Antibody Fv variants against an HTH HARE-type domain-containing protein

The target was an HTH HARE-type domain-containing protein from Actinomycetes, with the sequence: MAERRRPGAVRDSILRAYDAQKKGSELTVAEIRDAVSADLGEDVPSSSVRSYLNINTPDKFIRTARGTYRLVRR

The starting Fv, numbered sequentially along its heavy chain (HC) and light chain (LC), was: VH: QVQLVQSGAEVKKPGASVKVSCKGSGYTFTNYFIHWVRQAPGQRLEWIGEILTSTGSTRYNQKFKGRVTLTVDISASTAYMELSSLRSEDTAVYYCARAGFLNPIFDIWGQGTLVTVSS VL: DVVMTQSPLSLPVTPGEPASISCRSSQSVQRSSGKNYLNWYLQKPGQSPQLLIYGASNRFSGVPDRFSGSGSGTDFTLKISRVEAEDVGVYYCMQKGKLPPTFGQGTKVEIK

The predicted pose of the binder on its target:
Amino acid sequence: MAERRRPGAVRDSILRAYDAQKKGSELTVAEIRDAVSADLGEDVPSSSVRSYLNINTPDKFIRTARGTYRLVRR
Amino acid sequence: QVQLVQSGAEVKKPGASVKVSCKGSGYTFTNYFIHWVRQAPGQRLEWIGEILTSTGSTRYNQKFKGRVTLTVDISASTAYMELSSLRSEDTAVYYCARAGFLNPIFDIWGQGTLVTVSS
Amino acid sequence: DVVMTQSPLSLPVTPGEPASISCRSSQSVQRSSGKNYLNWYLQKPGQSPQLLIYGASNRFSGVPDRFSGSGSGTDFTLKISRVEAEDVGVYYCMQKGKLPPTFGQGTKVEIK
């Protein structure tokens, strides 16, 4: 079902991107933006992706290089 | 080698259901989506839906509202598509295809499963 | 839904000569990043589809360089610089820029 973007849709899509990768995978903001936009069927600004990643660093993510993040998994 | 192998052809009557399987081998099954696409005789390819194999999360084409269910059995590396309340216009070849999240191209396709719906 | 329109729908070609297939979308499939979410597939007789081009212009691994894609936004082209007998089949464009993903009608390429 194609729907308009809902609150939390970008967050959920970012987490899906990491769930589809091996543990410890590092993803760039650009890679995440492209994948999330395709997943949601609409153009997602890089600022939305960057904001979510930065707000949740270091709690959910580790910045491993400029613009590159790894998901923290317990 | 990487491949998707689908179950065999089915002949069904209107109102019945069909369940098509798609077994992946030669790769890490849980790292990919499985998409389902169909092609009726003389018609264009039509996207049915997708499932993220690691979580079972699904997305469906609204056109199939309430009639399609996608599932996975991770231990068998197998995805399933069930289509209910079959009509004659559902006669088609049904394909599964895999796609990565970061590179969402359909790089590997199953061989197709012919489903014939006739009274 | 985004409607994908291919032309021609039938394309008889003499071996060794070029072929060109047009695909137009009812809405732009280009994102603000400049990327075009458009793929080309070939379905050879009796086979499942196989990927040729992704992102409008990128050849998939193992695809001969006689295949090339171009275009942006709503207007896209697949070219075969010299058609070979193995290139016969139905070519489809597909967009993944908007949900649901949609395909063109197909262009049947055949040897005349």
């Amino acid at each position: 079902m194609a729907e308009r973007r809902r609150p939390g849709a970008v967050r959920d899509s970012i987490l899906r991107a990491y769930d589809a990768q091996k543990k410890g995978s590092e993803l760039t903001v650009a890679e995440i933006r492209d994948a999330v936009s395709a997943d949601l069927g609409e153009d997602v600004p890089s600022s939305s992706v960057r904001s979510y990643l930065n707000i949740n660093t270091p709690d959910k993510f580790i910045r491993t290089a400029r613009g590159t993040y790894r998901l923290v998994r317990r | 080698q990487v491949q998707l192998v689908q179950s065999g052809a089915e002949v069904k009557k209107p109102g019945a259901s069909v369940k098509v399987s798609c077994k992946g081998s030669g790769y890490t099954f849980t790292n990919y989506f499985i998409h389902w696409v169909r092609q009726a005789p003389g018609q264009r390819l039509e996207w049915i839906g997708e499932i993220l194999t690691s979580t079972g999360s699904t997305r469906y084409n609204q056109k199939f509202k309430g009639r399609v269910t996608l599932t996975v059995d991770i231990s068998a590396s197998t995805a399933y598509m069930e289509l209910s309340s079959l009509r004659s216009e559902d006669t088609a070849v049904y394909y599964c295809a895999r796609a990565g999240f970061l590179n969402p191209i359909f790089d590997i396709w199953g061989q197709g499963t012919l489903v014939t719906v006739s009274s | 839904d985004v409607v994908m329109t291919q032309s021609p729908l039938s394309l008889p070609v003499t071996p060794g000569e070029p072929a060109s297939i047009s695909c137009r979308s009812s809405q732009s499939v280009q994102r603000s990043s400049g990327k075009n979410y458009l793929n080309w597939y070939l379905q050879k007789p009796g086979q499942s589809p196989q990927l040729l081009i992704y992102g409008a212009s990128n050849r998939f691994s193992g695809v001969p360089d006689r295949f090339s894609g171009s275009g942006s936004g709503t207007d896209f082209t697949l070219k075969i610089s010299r058609v070979e007998a193995e290139d016969v089949g139905v070519y489809y464009c597909m967009q993944k820029g908007k949900l649901p993903p949609t395909f063109g009608q197909g262009t049947k390429v055949e040897i005349k």

All structures and effects on binding described here were computed, not measured.

In round 1, LC R31->L in CDR-L1 came out far ahead of the starting design in the prediction and became the running best. The arginine had hydrogen-bonded to the backbone of target G41 and rested against E42 and D43. Leucine packed against target S37 and D43, while LC S33 gained a hydrogen bond to target D34 and HC F101 exchanged target A20 for V36. Despite the nearby acids, a compact hydrophobic side chain apparently suited this site better than a positive charge.

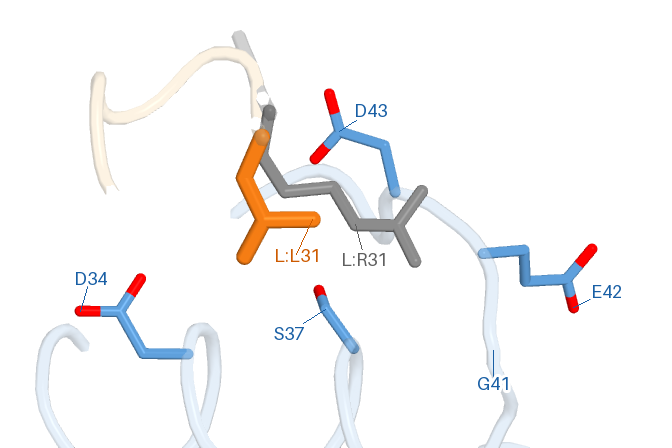
LC R31->L beside target S37, G41, E42 and D43, with the old side chain in gray, the new one in orange and target residues in blue. Only one of the repeated predictions is pictured each time, with dashes for its possible hydrogen bonds; the description keeps to bonds found in a majority of the models.

Round 2 tested LC K35->E, which ranked far worse than the running best and was dropped. This CDR-L1 lysine had lain against target D34 and formed a salt bridge with it, whereas glutamate made no lasting contact. The charge reversal probably turned attraction into repulsion.

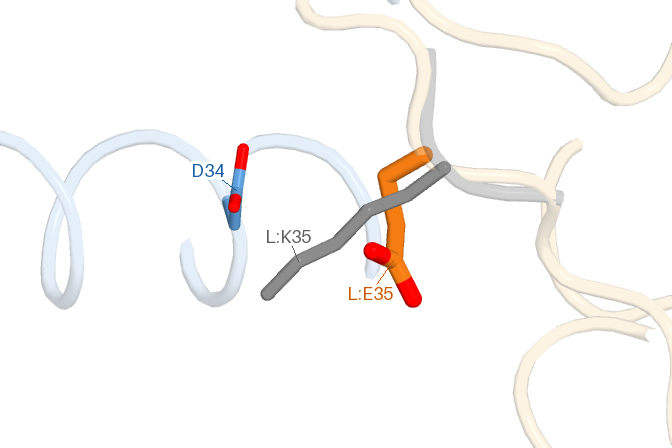
LC K35->E beside target D34.

HC L102->W, in round 3, scored below the running best and was not kept. The CDR-H3 leucine had touched target Q21 and L27. Tryptophan also reached target A17, A20, E31 and A35 and hydrogen-bonded to the A17 backbone, but HC L52, S54 and T55 lost contacts with target A20 and D19. The bulky ring may have gained its surface at the expense of CDR-H2.

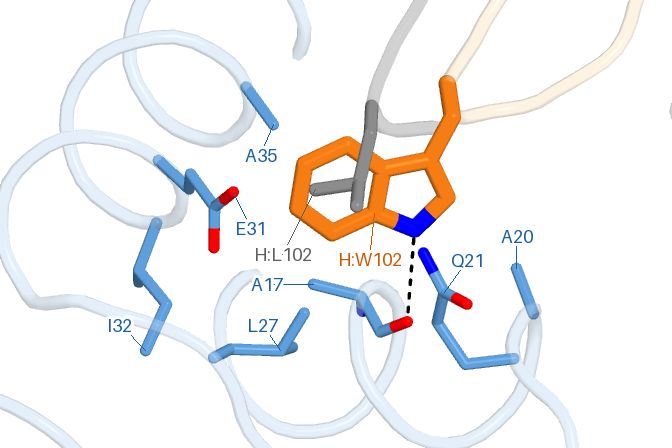
HC L102->W among target A17, A20, Q21, L27, E31 and A35.

In round 4, LC S32->K ranked about level with the running best, and serine stayed. Its hydrogen bonds from CDR-L1 to target R33 and D43 gave way to lysine packing against D43, without a salt bridge. The exchange appeared roughly neutral in this background.

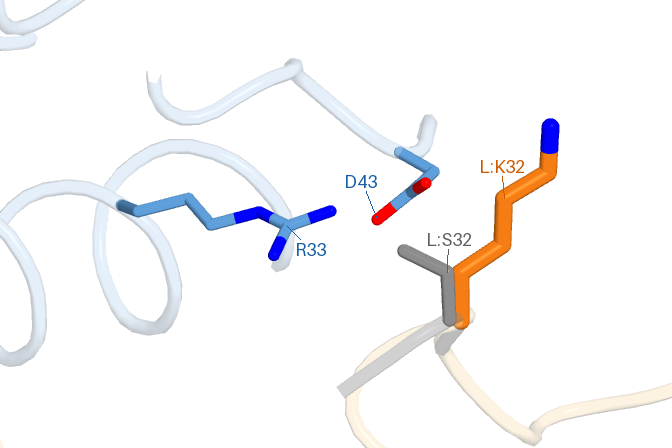
LC S32->K beside target R33 and D43.

Round 5 introduced LC S33->R, which ranked better and was carried forward. A hydrogen bond to target D34 became a salt bridge, plausibly a better match for that acidic helix residue. The rest of CDR-L1 also adjusted: LC L31 gained contact with target G41 and E42, while LC S32 lost hydrogen bonds to target R33 and D43 and instead packed against the former.

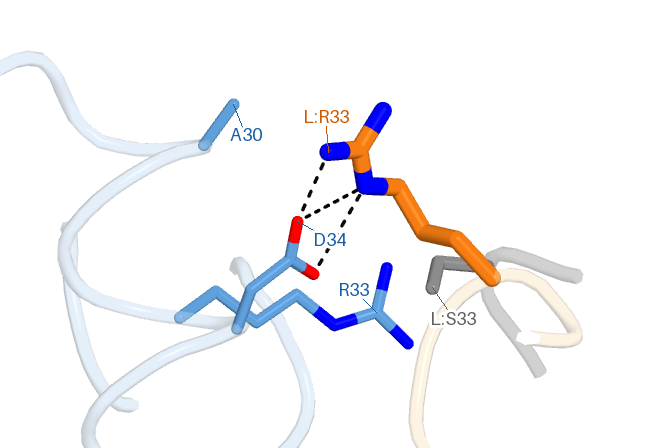
LC S33->R beside target A30, R33 and D34.

HC T53->S left the prediction essentially unchanged in round 6 and was not adopted. Neither residue at this CDR-H2 position held a steady contact with the target. The neighbouring HC L52 lost its contact with target R16 at no evident cost.

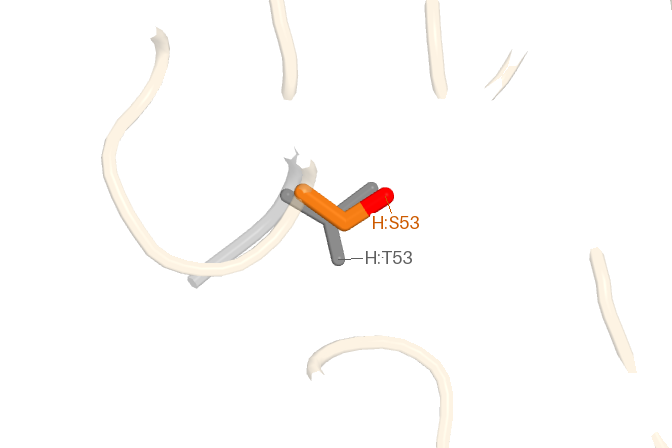
HC T53->S, with no target residue near enough to be drawn.

In round 7, HC F101->P came out far behind in the prediction and was discarded. The CDR-H3 phenylalanine had spanned two helical stretches of the target, touching R16, A17 and A20 on one and A35 and D39 on the other. Proline only grazed target A20 and Q21. The loss of this broad packing was the likely cause, although proline may also have constrained the loop.

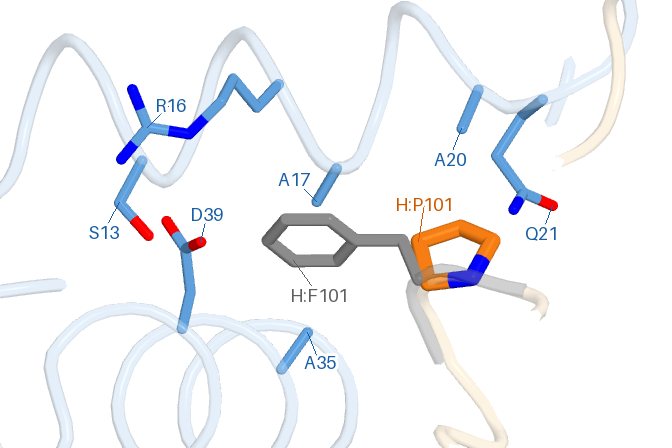
HC F101->P among target R16, A17, A20, Q21, A35 and D39.

Round 8 repeated LC S32->K, now next to LC R33, and it ranked worse, so serine again stayed. Serine had packed against target R33 and hydrogen-bonded to D34, whereas lysine touched only target D43. LC R33 also came close to target R33, and LC L31 lost target G41. Crowding of positive charges might explain why a previously neutral substitution now carried a cost.

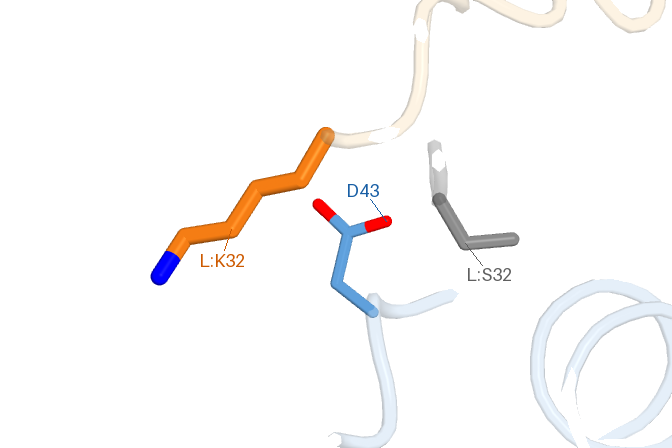
LC S32->K beside target D43, with the old binder laid onto the new pose.

HC R59->I, in round 9, scored far below the running best and was rejected. The CDR-H2 arginine had held target D39 through a salt bridge and a hydrogen bond to its backbone. Isoleucine could form neither and scarcely reached the target. Those bonds apparently outweighed any repulsion between the arginine and nearby target R16.

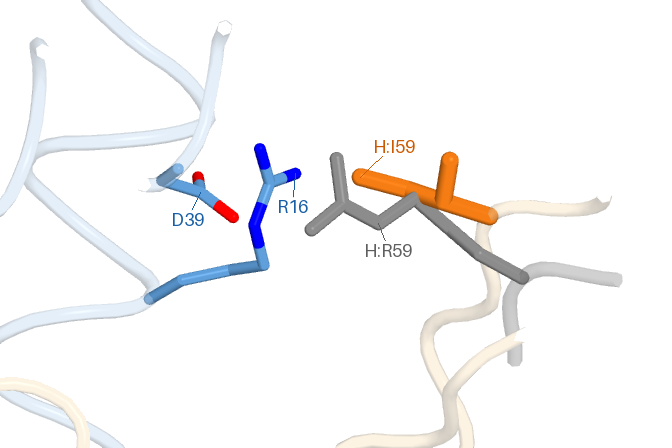
HC R59->I beside target R16 and D39.

In round 10, LC L31->S ranked far worse, and leucine was retained. Leucine had covered target S37, G41 and E42, where a helix runs into a loop, while serine merely brushed D43. The neighbouring LC S32 switched its hydrogen bonding from target D34 to R33 and D43. Serine was probably too small and polar to replace the leucine's packing.

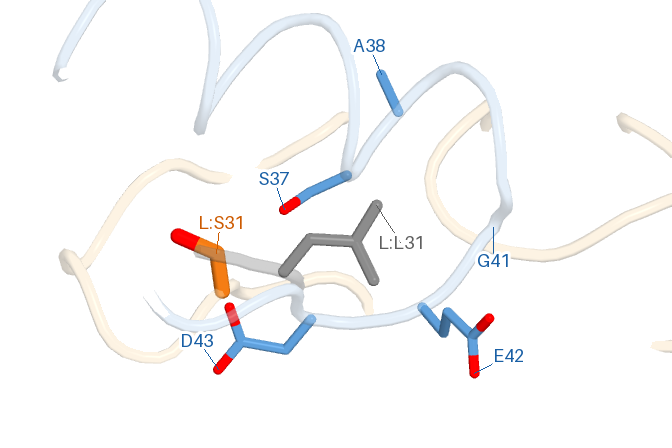
LC L31->S beside target S37, G41, E42 and D43.

Round 11 tested LC G97->L, which scored above the running best and replaced it. The CDR-L3 glycine had hardly reached target G41, and leucine packed against it, presumably filling space beside a residue with no side chain. LC L31 shifted from target G41 to D43, LC S32 traded target R33 and D34 for a backbone hydrogen bond to D43, and HC F101 regained target V36.

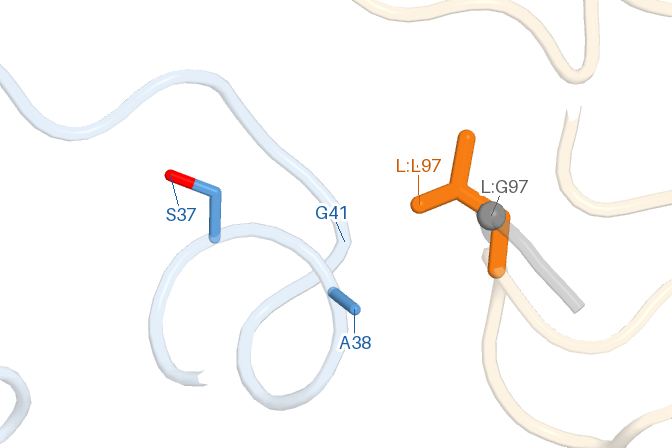
LC G97->L beside target S37, A38 and G41.

HC F101->L came out about even in round 12, so phenylalanine remained. Leucine preserved the packing against target R16, A17 and D39 but gave up A35 and V36. HC L102 picked up target L27 and A35, and HC F33 reached target A20. A smaller hydrophobic residue thus seemed adequate, perhaps because its neighbours compensated.

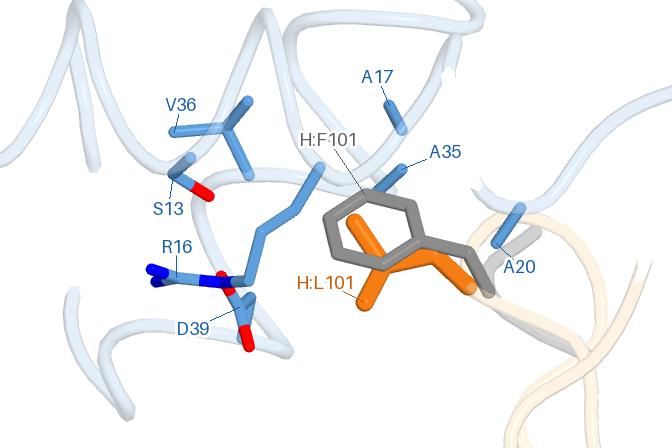
HC F101->L among target R16, A17, A35, V36 and D39.

In round 13, HC N31->M scored on a par with the running best and was not taken up. The CDR-H1 asparagine had hydrogen-bonded to the backbone of target K22, and methionine packed against that loop residue instead. Neither kind of contact was clearly preferred.

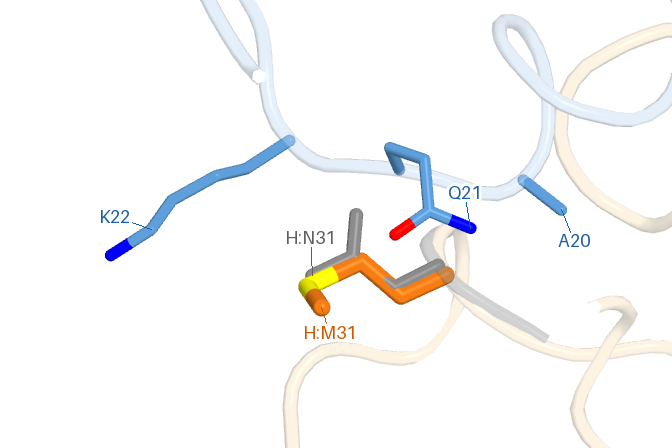
HC N31->M beside target A20, Q21 and K22.

Round 14 restored the starting residue with LC L31->R, which came out far behind in the prediction and was dropped. Leucine had packed against target S37, E42 and D43. Arginine lost E42 but formed salt bridges with target D34 and D43 and a hydrogen bond to S37. Elsewhere, HC N31 lost its bond to target K22, and HC F101 moved from target V36 to A20. The contacts did not readily explain so large a drop, though the result agreed with round 1.

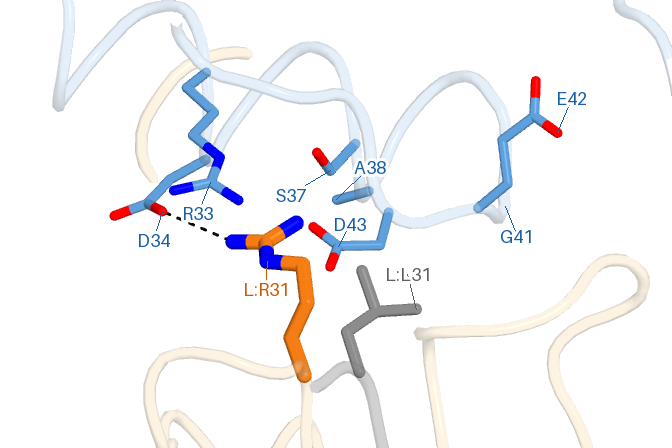
LC L31->R beside target D34, S37, E42 and D43.

LC L31->Y, in round 15, ranked far worse and was set aside. Tyrosine kept target S37 and D43 and hydrogen-bonded to the D34 backbone, but no longer touched E42. LC S32 lost its backbone hydrogen bond to target D43, although LC K35 regained a salt bridge with target D34. The large, rigid ring may have disturbed the seating of CDR-L1.

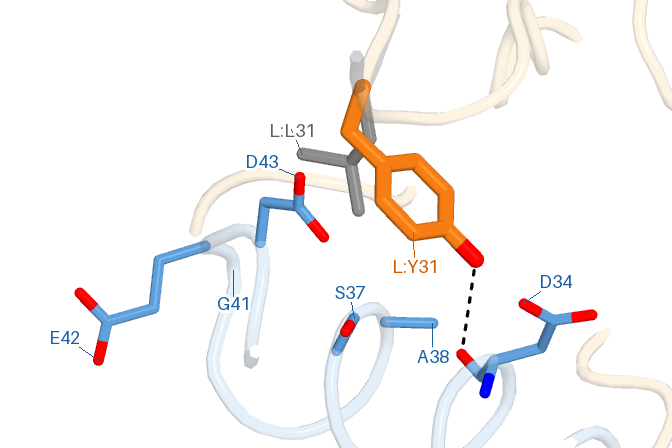
LC L31->Y beside target D34, S37, E42 and D43.

In round 16, HC N31->S ranked about the same as the running best, which was kept. Serine lost the hydrogen bond to target K22 and only skimmed A20, Q21 and K22, while LC K35 gained a salt bridge with target D34. Together with round 13, this suggested a tolerant position.

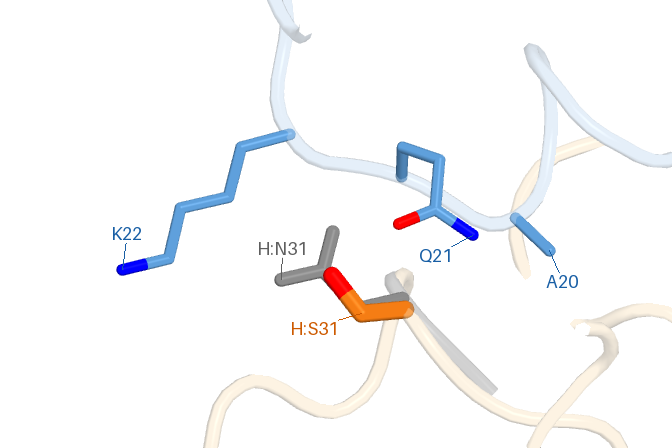
HC N31->S beside target A20, Q21 and K22.

Round 17 tested HC F101->R, which scored far below the running best and was discarded. Phenylalanine had packed against target R16, A17, A35, V36 and D39. The arginine variant could not be placed reliably, so its contacts were uncertain. A positive charge would plausibly fit poorly on this largely nonpolar patch beside target R16.

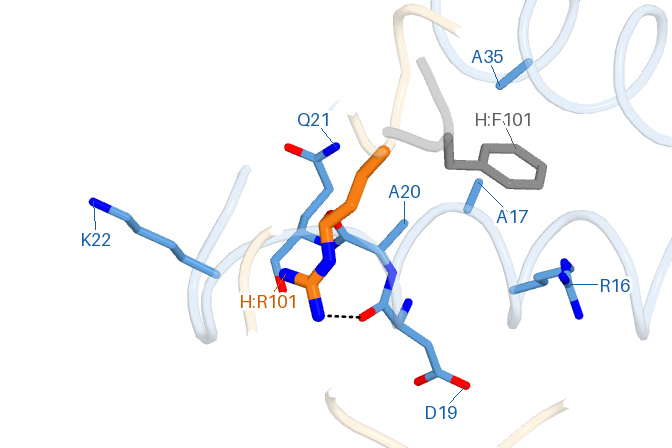
HC F101->R with target R16, A17, A20, Q21 and A35.

In round 18, LC L31->V came out behind in the prediction and was not kept. Valine retained target D43 but lost S37 and E42, and HC L52 lost target R16. New bonds from LC K35 and Y37 to target D34 evidently did not compensate. The penalty was smaller than for serine, arginine or tyrosine, consistent with valine having suitable chemistry but too little reach.

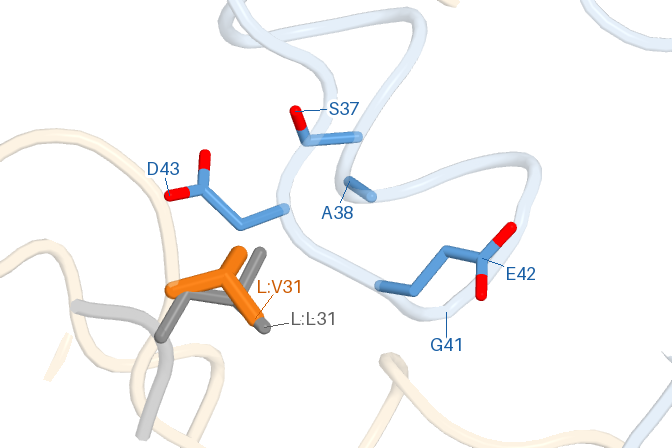
LC L31->V beside target S37, E42 and D43.

The best design overall carried LC R31->L + LC S33->R + LC G97->L. It ranked far better than the starting design, and its interface was predicted with confidence. Its sequence was: VH: QVQLVQSGAEVKKPGASVKVSCKGSGYTFTNYFIHWVRQAPGQRLEWIGEILTSTGSTRYNQKFKGRVTLTVDISASTAYMELSSLRSEDTAVYYCARAGFLNPIFDIWGQGTLVTVSS VL: DVVMTQSPLSLPVTPGEPASISCRSSQSVQLSRGKNYLNWYLQKPGQSPQLLIYGASNRFSGVPDRFSGSGSGTDFTLKISRVEAEDVGVYYCMQKLKLPPTFGQGTKVEIK

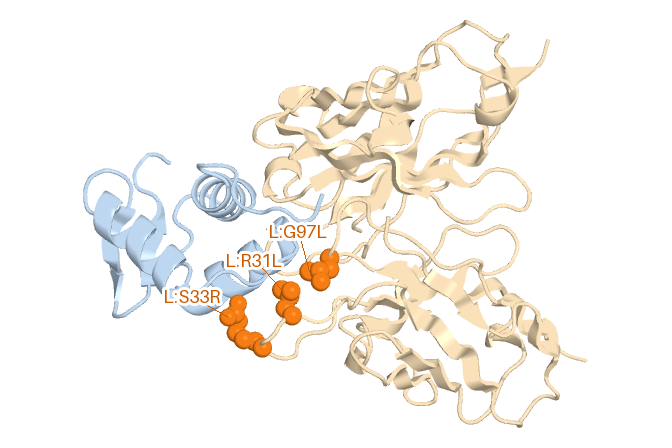
The whole final complex, with the target in pale blue, the binder in pale orange and the side chains that differ from the start as orange spheres.

Taken together, the predictions favored hydrophobic packing in two areas, supported by positive charges facing particular target acids. HC 101 needed a substantial nonpolar side chain, phenylalanine or leucine, against target R16, A17 and D39. Along target S37 to D43, leucine was the best residue tried at LC 31 and was preferred to glycine at LC 97. Arginine was favored at HC 59 opposite target D39 and at LC 33 opposite target D34. Lysine was much preferred to glutamate at LC 35, although its salt bridge was absent from the final model. HC 31 and HC 53 tolerated the substitutions tried.

The predictions disfavored proline or arginine at HC 101, tryptophan at HC 102, isoleucine at HC 59, an acid near target D34, and lysine at LC 32 once arginine occupied LC 33. At LC 31, shorter, aromatic and positively charged side chains all ranked below leucine, even when they added hydrogen bonds or salt bridges.